The target is superoxide dismutase [Fe] from Methanothermobacter marburgensis.

Target sequence: MEKKFYELPELPYPYDALEPYISEEQLRIHHEKHHQAYVDGANGVLRKLDDARENGEEVDIKAALKELSFHVGGYVLHLFFWGNMGPADECGGEPDGRLAEYIEKDFGSFQRFKKEFSQAAVSAEGSGWAVLTYCQRTDRLFIMQVEKHNVNVIPHFRILMVLDVWEHAYYIDYRNVRPDYVEAFWNIVNWKEVEKRFDDLF

Starting nanobody, numbered sequentially along the chain: QVQLQESGGGLVQAGGSLRLSCTTSGFISSILFLSWFRQAPGEEREFVGRIRTDDDDTRYADSVKGRFTISRDNAKNTFYLQMNSLKTEDTAVYYCAALRRGSGKVYWGQGTQVTVSS

All structures and outcomes here are computed, and none has been measured in an experiment.

Problem: What happens when the binder has isoleucine in place of Phe33 in CDR1 and alanine in place of Gly104 in CDR3?

Solution: The modelled interface deteriorates, so the starting nanobody remains the parent sequence. Phe33 rests against the target's Asp173 and Tyr174, whereas isoleucine only grazes its Pro20. Ala104 meets target Glu183 but lacks glycine's backbone hydrogen bond to target Asn187. The whole binder also shifts, and neither mutation can be blamed alone.

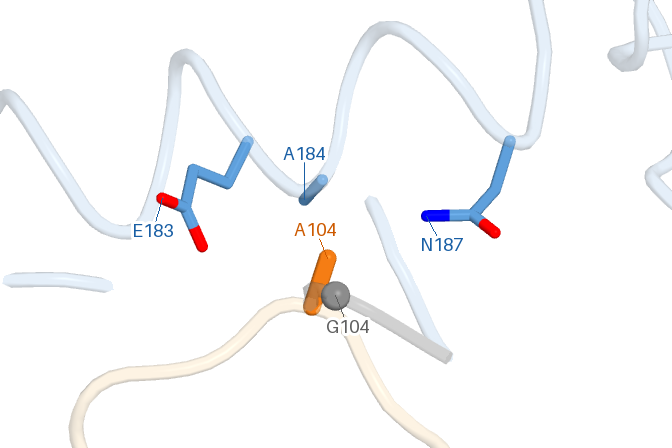
Alanine in place of Gly104 beside target Glu183, Ala184 and Asn187, with the old residue gray, the new one orange and the target's residues blue. Only one of the repeated predictions is pictured each time, with dashes for its possible hydrogen bonds; the text goes by what most predictions agree on, which may be fewer bonds.

Problem: What about tyrosine in place of Phe33, again with alanine in place of Gly104?

Solution: This mutant comes out far behind in the prediction. It has no reliable placement on the target, so its contacts cannot be read. Tyrosine adds only a hydroxyl, which may be hard to accommodate where the original ring meets the target.

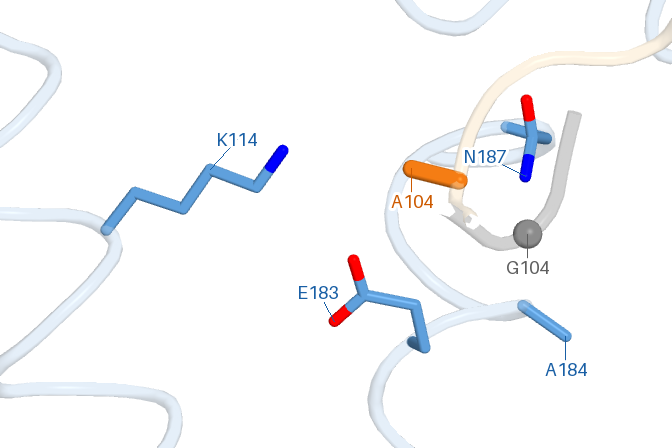
Alanine in place of Gly104, with target Lys114, Glu183, Ala184 and Asn187.

Problem: How does the binder fare with serine in place of Leu32 in CDR1 and isoleucine in place of Leu99 in CDR3?

Solution: The pair is predicted to diminish binding greatly. In the parent sequence, Leu32 lies against target Tyr174 and Asp180, and Leu99 against target Tyr21. Shrinking one leucine and reshaping the other could spoil the fit to these tyrosines, but there is no trustworthy model of the mutant complex to check.

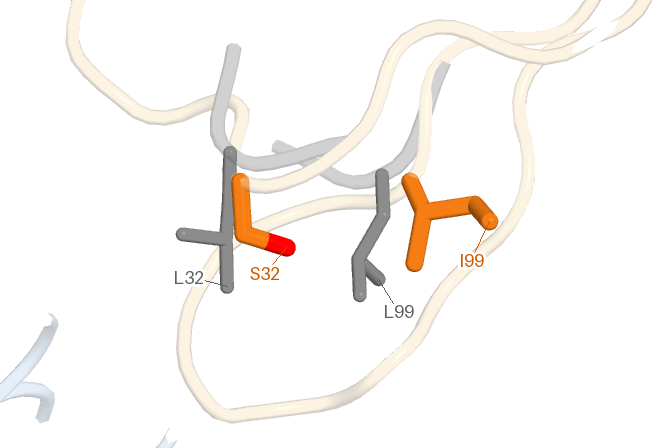
Serine in place of Leu32 and isoleucine in place of Leu99, with the old binder overlaid on the new pose.

Problem: What follows from valine in place of Ser35 in CDR1 and aspartate in place of Arg52 in CDR2?

Solution: The mutant is predicted to bind far more weakly, and no convincing complex emerges. Ser35 only brushes target Pro20, while Arg52 hydrogen-bonds to the backbone of target Asp173. Aspartate might suit the target's nearby Arg175, but it cannot donate that bond and brings negative charge to a largely acidic site.

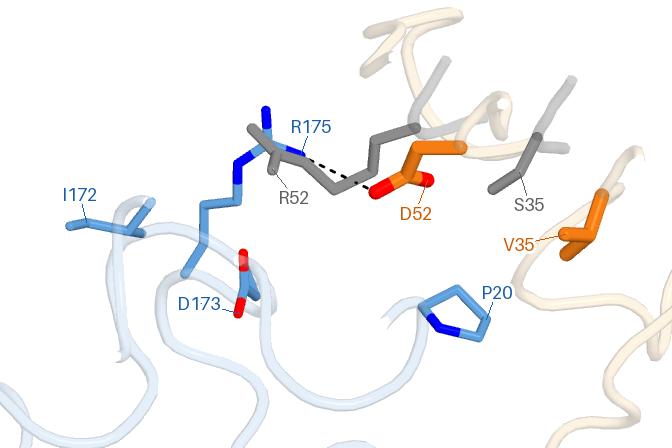
Aspartate in place of Arg52 and valine in place of Ser35, with target Pro20, Ile172, Asp173 and Arg175.

Problem: What if CDR3 has lysine in place of Gly102 and threonine in place of Ser103?

Solution: The modelled interface improves slightly, and this mutant becomes the parent sequence. Both positions lightly touch target Glu183 before and after, and lysine also reaches toward target Asp180. A positive charge near two carboxylates may help, though such faint contacts cannot establish the cause.

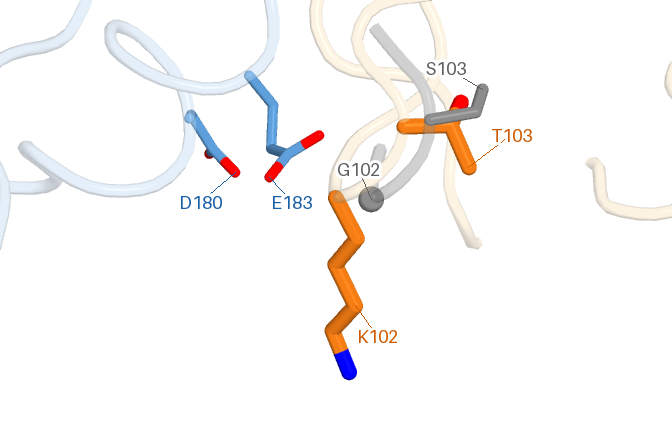
Lysine in place of Gly102 and threonine in place of Ser103, with target Asp180 and Glu183.

Problem: What is the effect of lysine in place of Leu32, together with alanine in place of Gly104?

Solution: The combination is predicted to be harmful. Lys32 keeps leucine's contact with target Tyr174 but loses the one with target Asp180, despite their opposite charges. Ala104 retains the backbone bond to target Asn187 and adds packing against its Glu183 and Ala184. The cost may lie in lost salt bridges, from binder Asp55 and Asp57 to target Arg175 and from binder Arg101 to target Asp180.

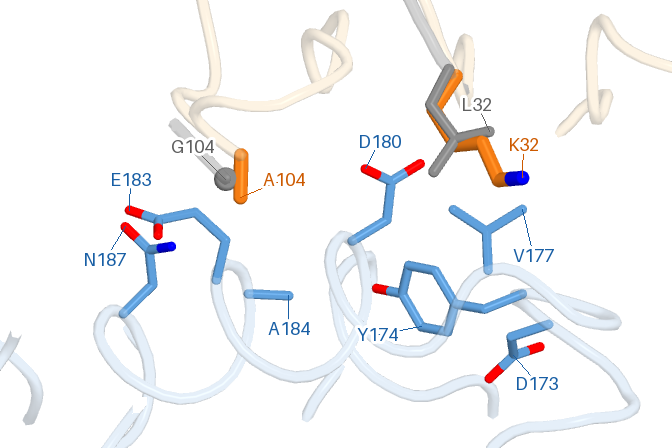
Alanine in place of Gly104 and lysine in place of Leu32, with target residues including Tyr174, Asp180, Glu183 and Asn187.

Problem: What does tryptophan in place of Phe33 do on its own?

Solution: The modelled interface deteriorates sharply, leaving the binder's position uncertain. With only one mutation, the responsibility is clear. The double ring is probably too bulky for the space phenylalanine occupies beside target Asp173 and Tyr174.

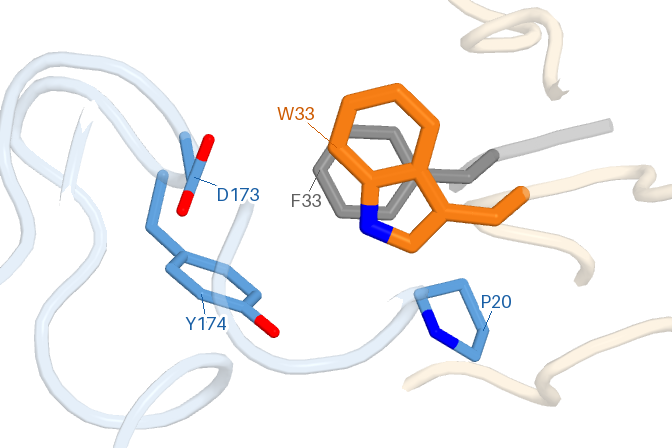
Tryptophan in place of Phe33, with target Pro20, Asp173 and Tyr174.

Problem: How about serine in place of Arg59 in CDR2 and tyrosine in place of Gly104?

Solution: These are predicted to be harmless but bring no advantage, and the parent sequence stays. Serine gives up arginine's salt bridge to target Glu25. Tyrosine keeps the backbone bond to target Asn187, lies against its Asp180 and Glu183, and hydrogen-bonds to that aspartate. Gains and losses may cancel, or both may be small.

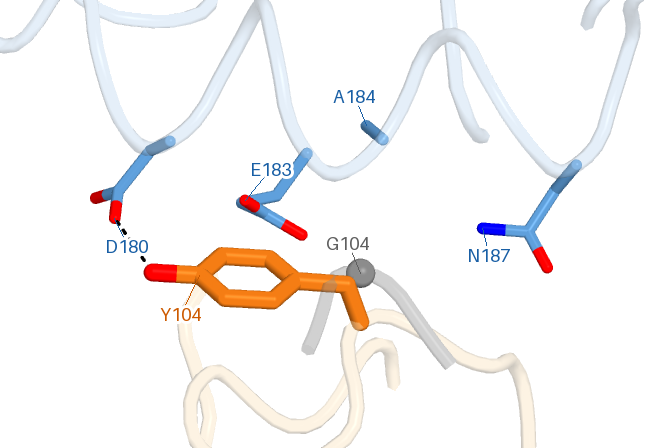
Tyrosine in place of Gly104, with target Asp180, Glu183, Ala184 and Asn187.

Problem: What comes of histidine in place of Arg59 and alanine in place of Thr103?

Solution: The mutant comes out about level in the prediction and is not carried forward. Histidine trades the salt bridge with target Glu25 for a hydrogen bond to target Glu19. Where threonine only skims target Glu183, Ala103 bonds to it through the backbone. New hydrogen bonds do not necessarily add up to a better modelled interface.

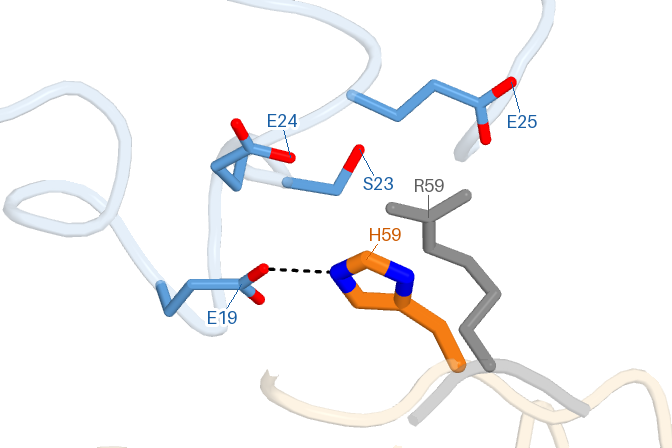
Histidine in place of Arg59, with target Glu19, Ser23, Glu24 and Glu25.

Problem: What does alanine in place of Gly104 do on its own?

Solution: It is predicted to boost binding slightly, and it joins the parent sequence. The backbone bond to target Asn187 survives, and the added methyl group settles against target Glu183 and Ala184 on a helix. That packing apparently outweighs the loss of binder Arg101's salt bridge to target Asp180. The earlier setbacks involving this alanine therefore probably stem from its companion mutations.

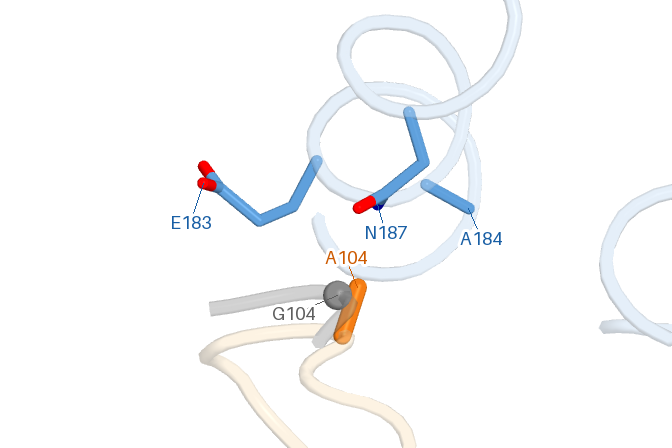
Alanine in place of Gly104, with target Glu183, Ala184 and Asn187.

Problem: How does the binder respond to asparagine in place of Lys102?

Solution: It is predicted to bind more weakly. Either residue hydrogen-bonds through its backbone to target Asp180, so the difference may be lysine's charge near an acidic patch. Elsewhere, binder Arg101 regains its salt bridge, but binder Phe33 and Phe37 lose their packing against target Asp173 and Glu19, respectively.

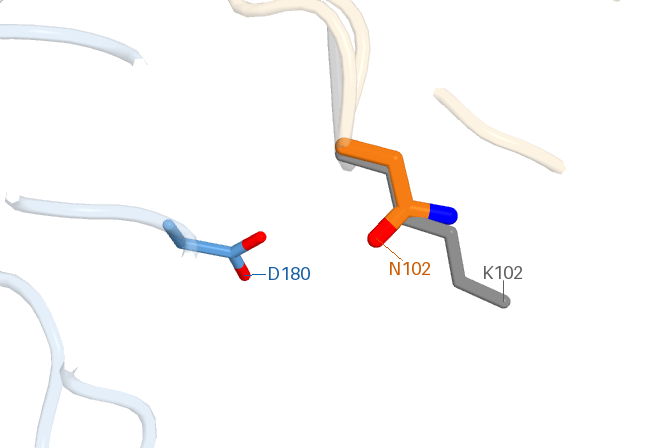
Asparagine in place of Lys102, with target Asp180.

Problem: What happens with tyrosine in place of both Phe33 and CDR3's Arg101?

Solution: The prediction puts this mutant far behind, with no dependable binding arrangement. In the parent sequence Arg101 hardly reaches target Asp180, while Phe33 sits against target Asp173 and Tyr174. Both mutants carrying Tyr33 fare badly, which casts suspicion on the hydroxyl, although neither isolates it.

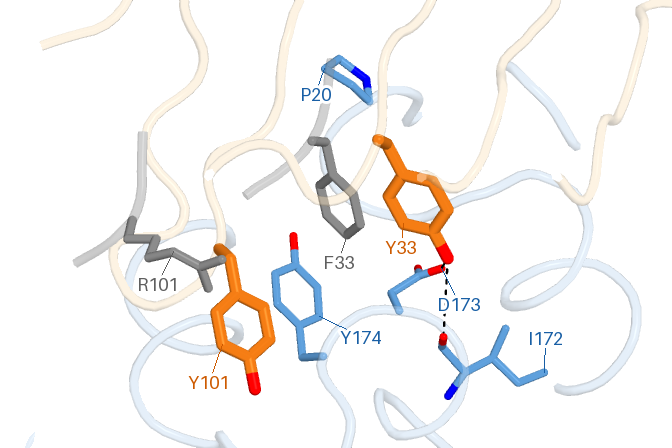
Tyrosine in place of Phe33 and Arg101, with target Pro20, Ile172, Asp173 and Tyr174.

Problem: What about proline in place of Phe33, with glutamate in place of Asp57 in CDR2?

Solution: The modelled interface deteriorates. Glu57 preserves the salt bridge to target Arg175, but proline loses phenylalanine's packing and finds no lasting contact of its own. Binder Arg50 switches its salt bridge from target Asp173 to Glu25, and binder Leu99 comes away from target Pro20. Packing lost without replacement is a plausible cause.

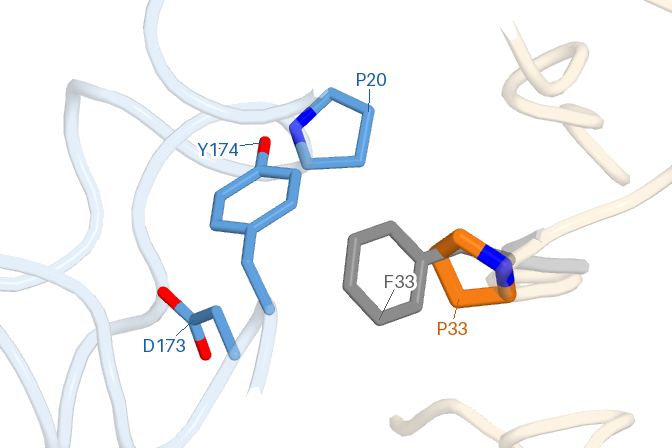
Proline in place of Phe33, with target Pro20, Asp173 and Tyr174.

Problem: What results from serine in place of Arg59, with glutamate in place of Arg100 in CDR3?

Solution: The pair is predicted to be helpful, and both mutations are kept. Arg59 forms a salt bridge with target Glu25 but also sits near the positive target Arg175. Serine drops both interactions and just grazes target Glu19, while binder Asp62 gains a salt bridge to target Arg28. Relief of repulsion may contribute, yet Ser59 brings no net gain in its earlier pairing. Position 100 has no persistent target contact in either form, so the contacts leave its role unexplained.

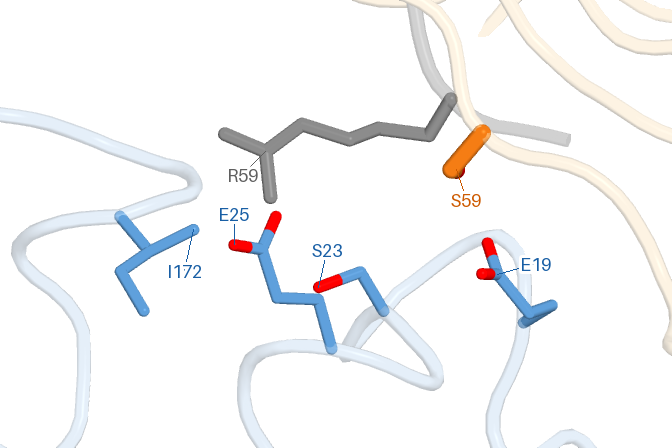
Serine in place of Arg59, with target Glu19, Ser23, Glu25 and Ile172.

Problem: What if CDR1 has threonine in place of Ile28 and proline in place of Phe33?

Solution: This mutant is predicted to bind more tightly and becomes the parent sequence. Binder position 28 makes no stable contact before or after. Phenylalanine's contact with target Asp173 gives way to proline nestling against target Pro20, which binder Leu99 also rejoins. Binder Arg101 now hydrogen-bonds to the backbone of target Asp173 and lies against its Tyr174, while binder Arg50 and Leu32 lose their respective contacts with those residues. This repacking may be why proline fares differently here than alongside Glu57, but both the parent sequence and the companion mutation differ, so proline cannot take sole credit.

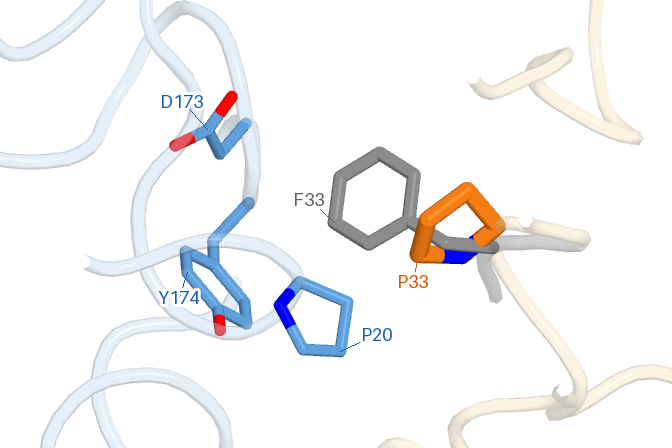
Proline in place of Phe33, with target Pro20, Asp173 and Tyr174.

That last mutant is the best design overall, and it comes out far ahead of the start in the prediction, with a confidently modelled interface. It carries Thr28, Pro33, Ser59, Glu100, Lys102, Thr103 and Ala104.

Final sequence: QVQLQESGGGLVQAGGSLRLSCTTSGFTSSILPLSWFRQAPGEEREFVGRIRTDDDDTSYADSVKGRFTISRDNAKNTFYLQMNSLKTEDTAVYYCAALERKTAKVYWGQGTQVTVSS

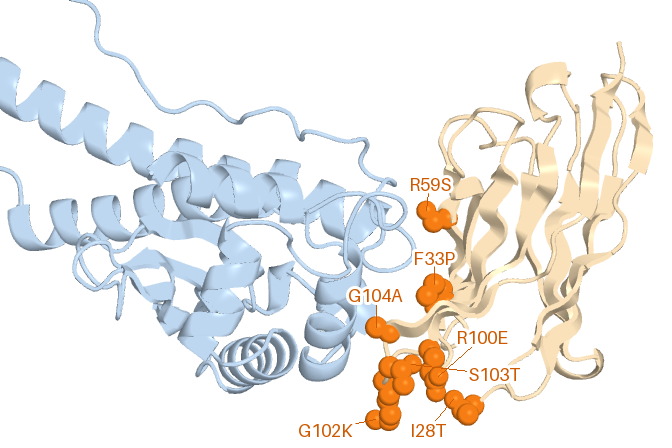
The whole final complex, with the target pale blue, the binder pale orange and side chains that differ from the start as orange spheres.

Against this target, the predictions favor nonpolar packing on the loop containing its Asp16, Glu19, Pro20 and Tyr21. The binder supplies this through Pro33, framework Phe37 and Phe47, and CDR3 Leu99 and Val106. Along the target's Ile172 to Arg175, the models favor long hydrogen-bond donors, binder Arg52 and Arg101, that reach the backbone, plus an acidic partner for target Arg175, here binder Asp55. Beside the target helix bearing Asp180 to Asn187, they prefer lysine to asparagine at binder position 102, and slightly prefer alanine to glycine at 104, with the backbone hydrogen bond intact. Binder position 59 can be small and neutral.

The predictions disfavor tryptophan at binder position 33, and probably tyrosine too, while proline there comes out ahead in only one of its two settings. On the less certain evidence of paired mutations, they also argue against isoleucine at 33 or 99, serine or lysine at 32, and reversing the charge of Arg52.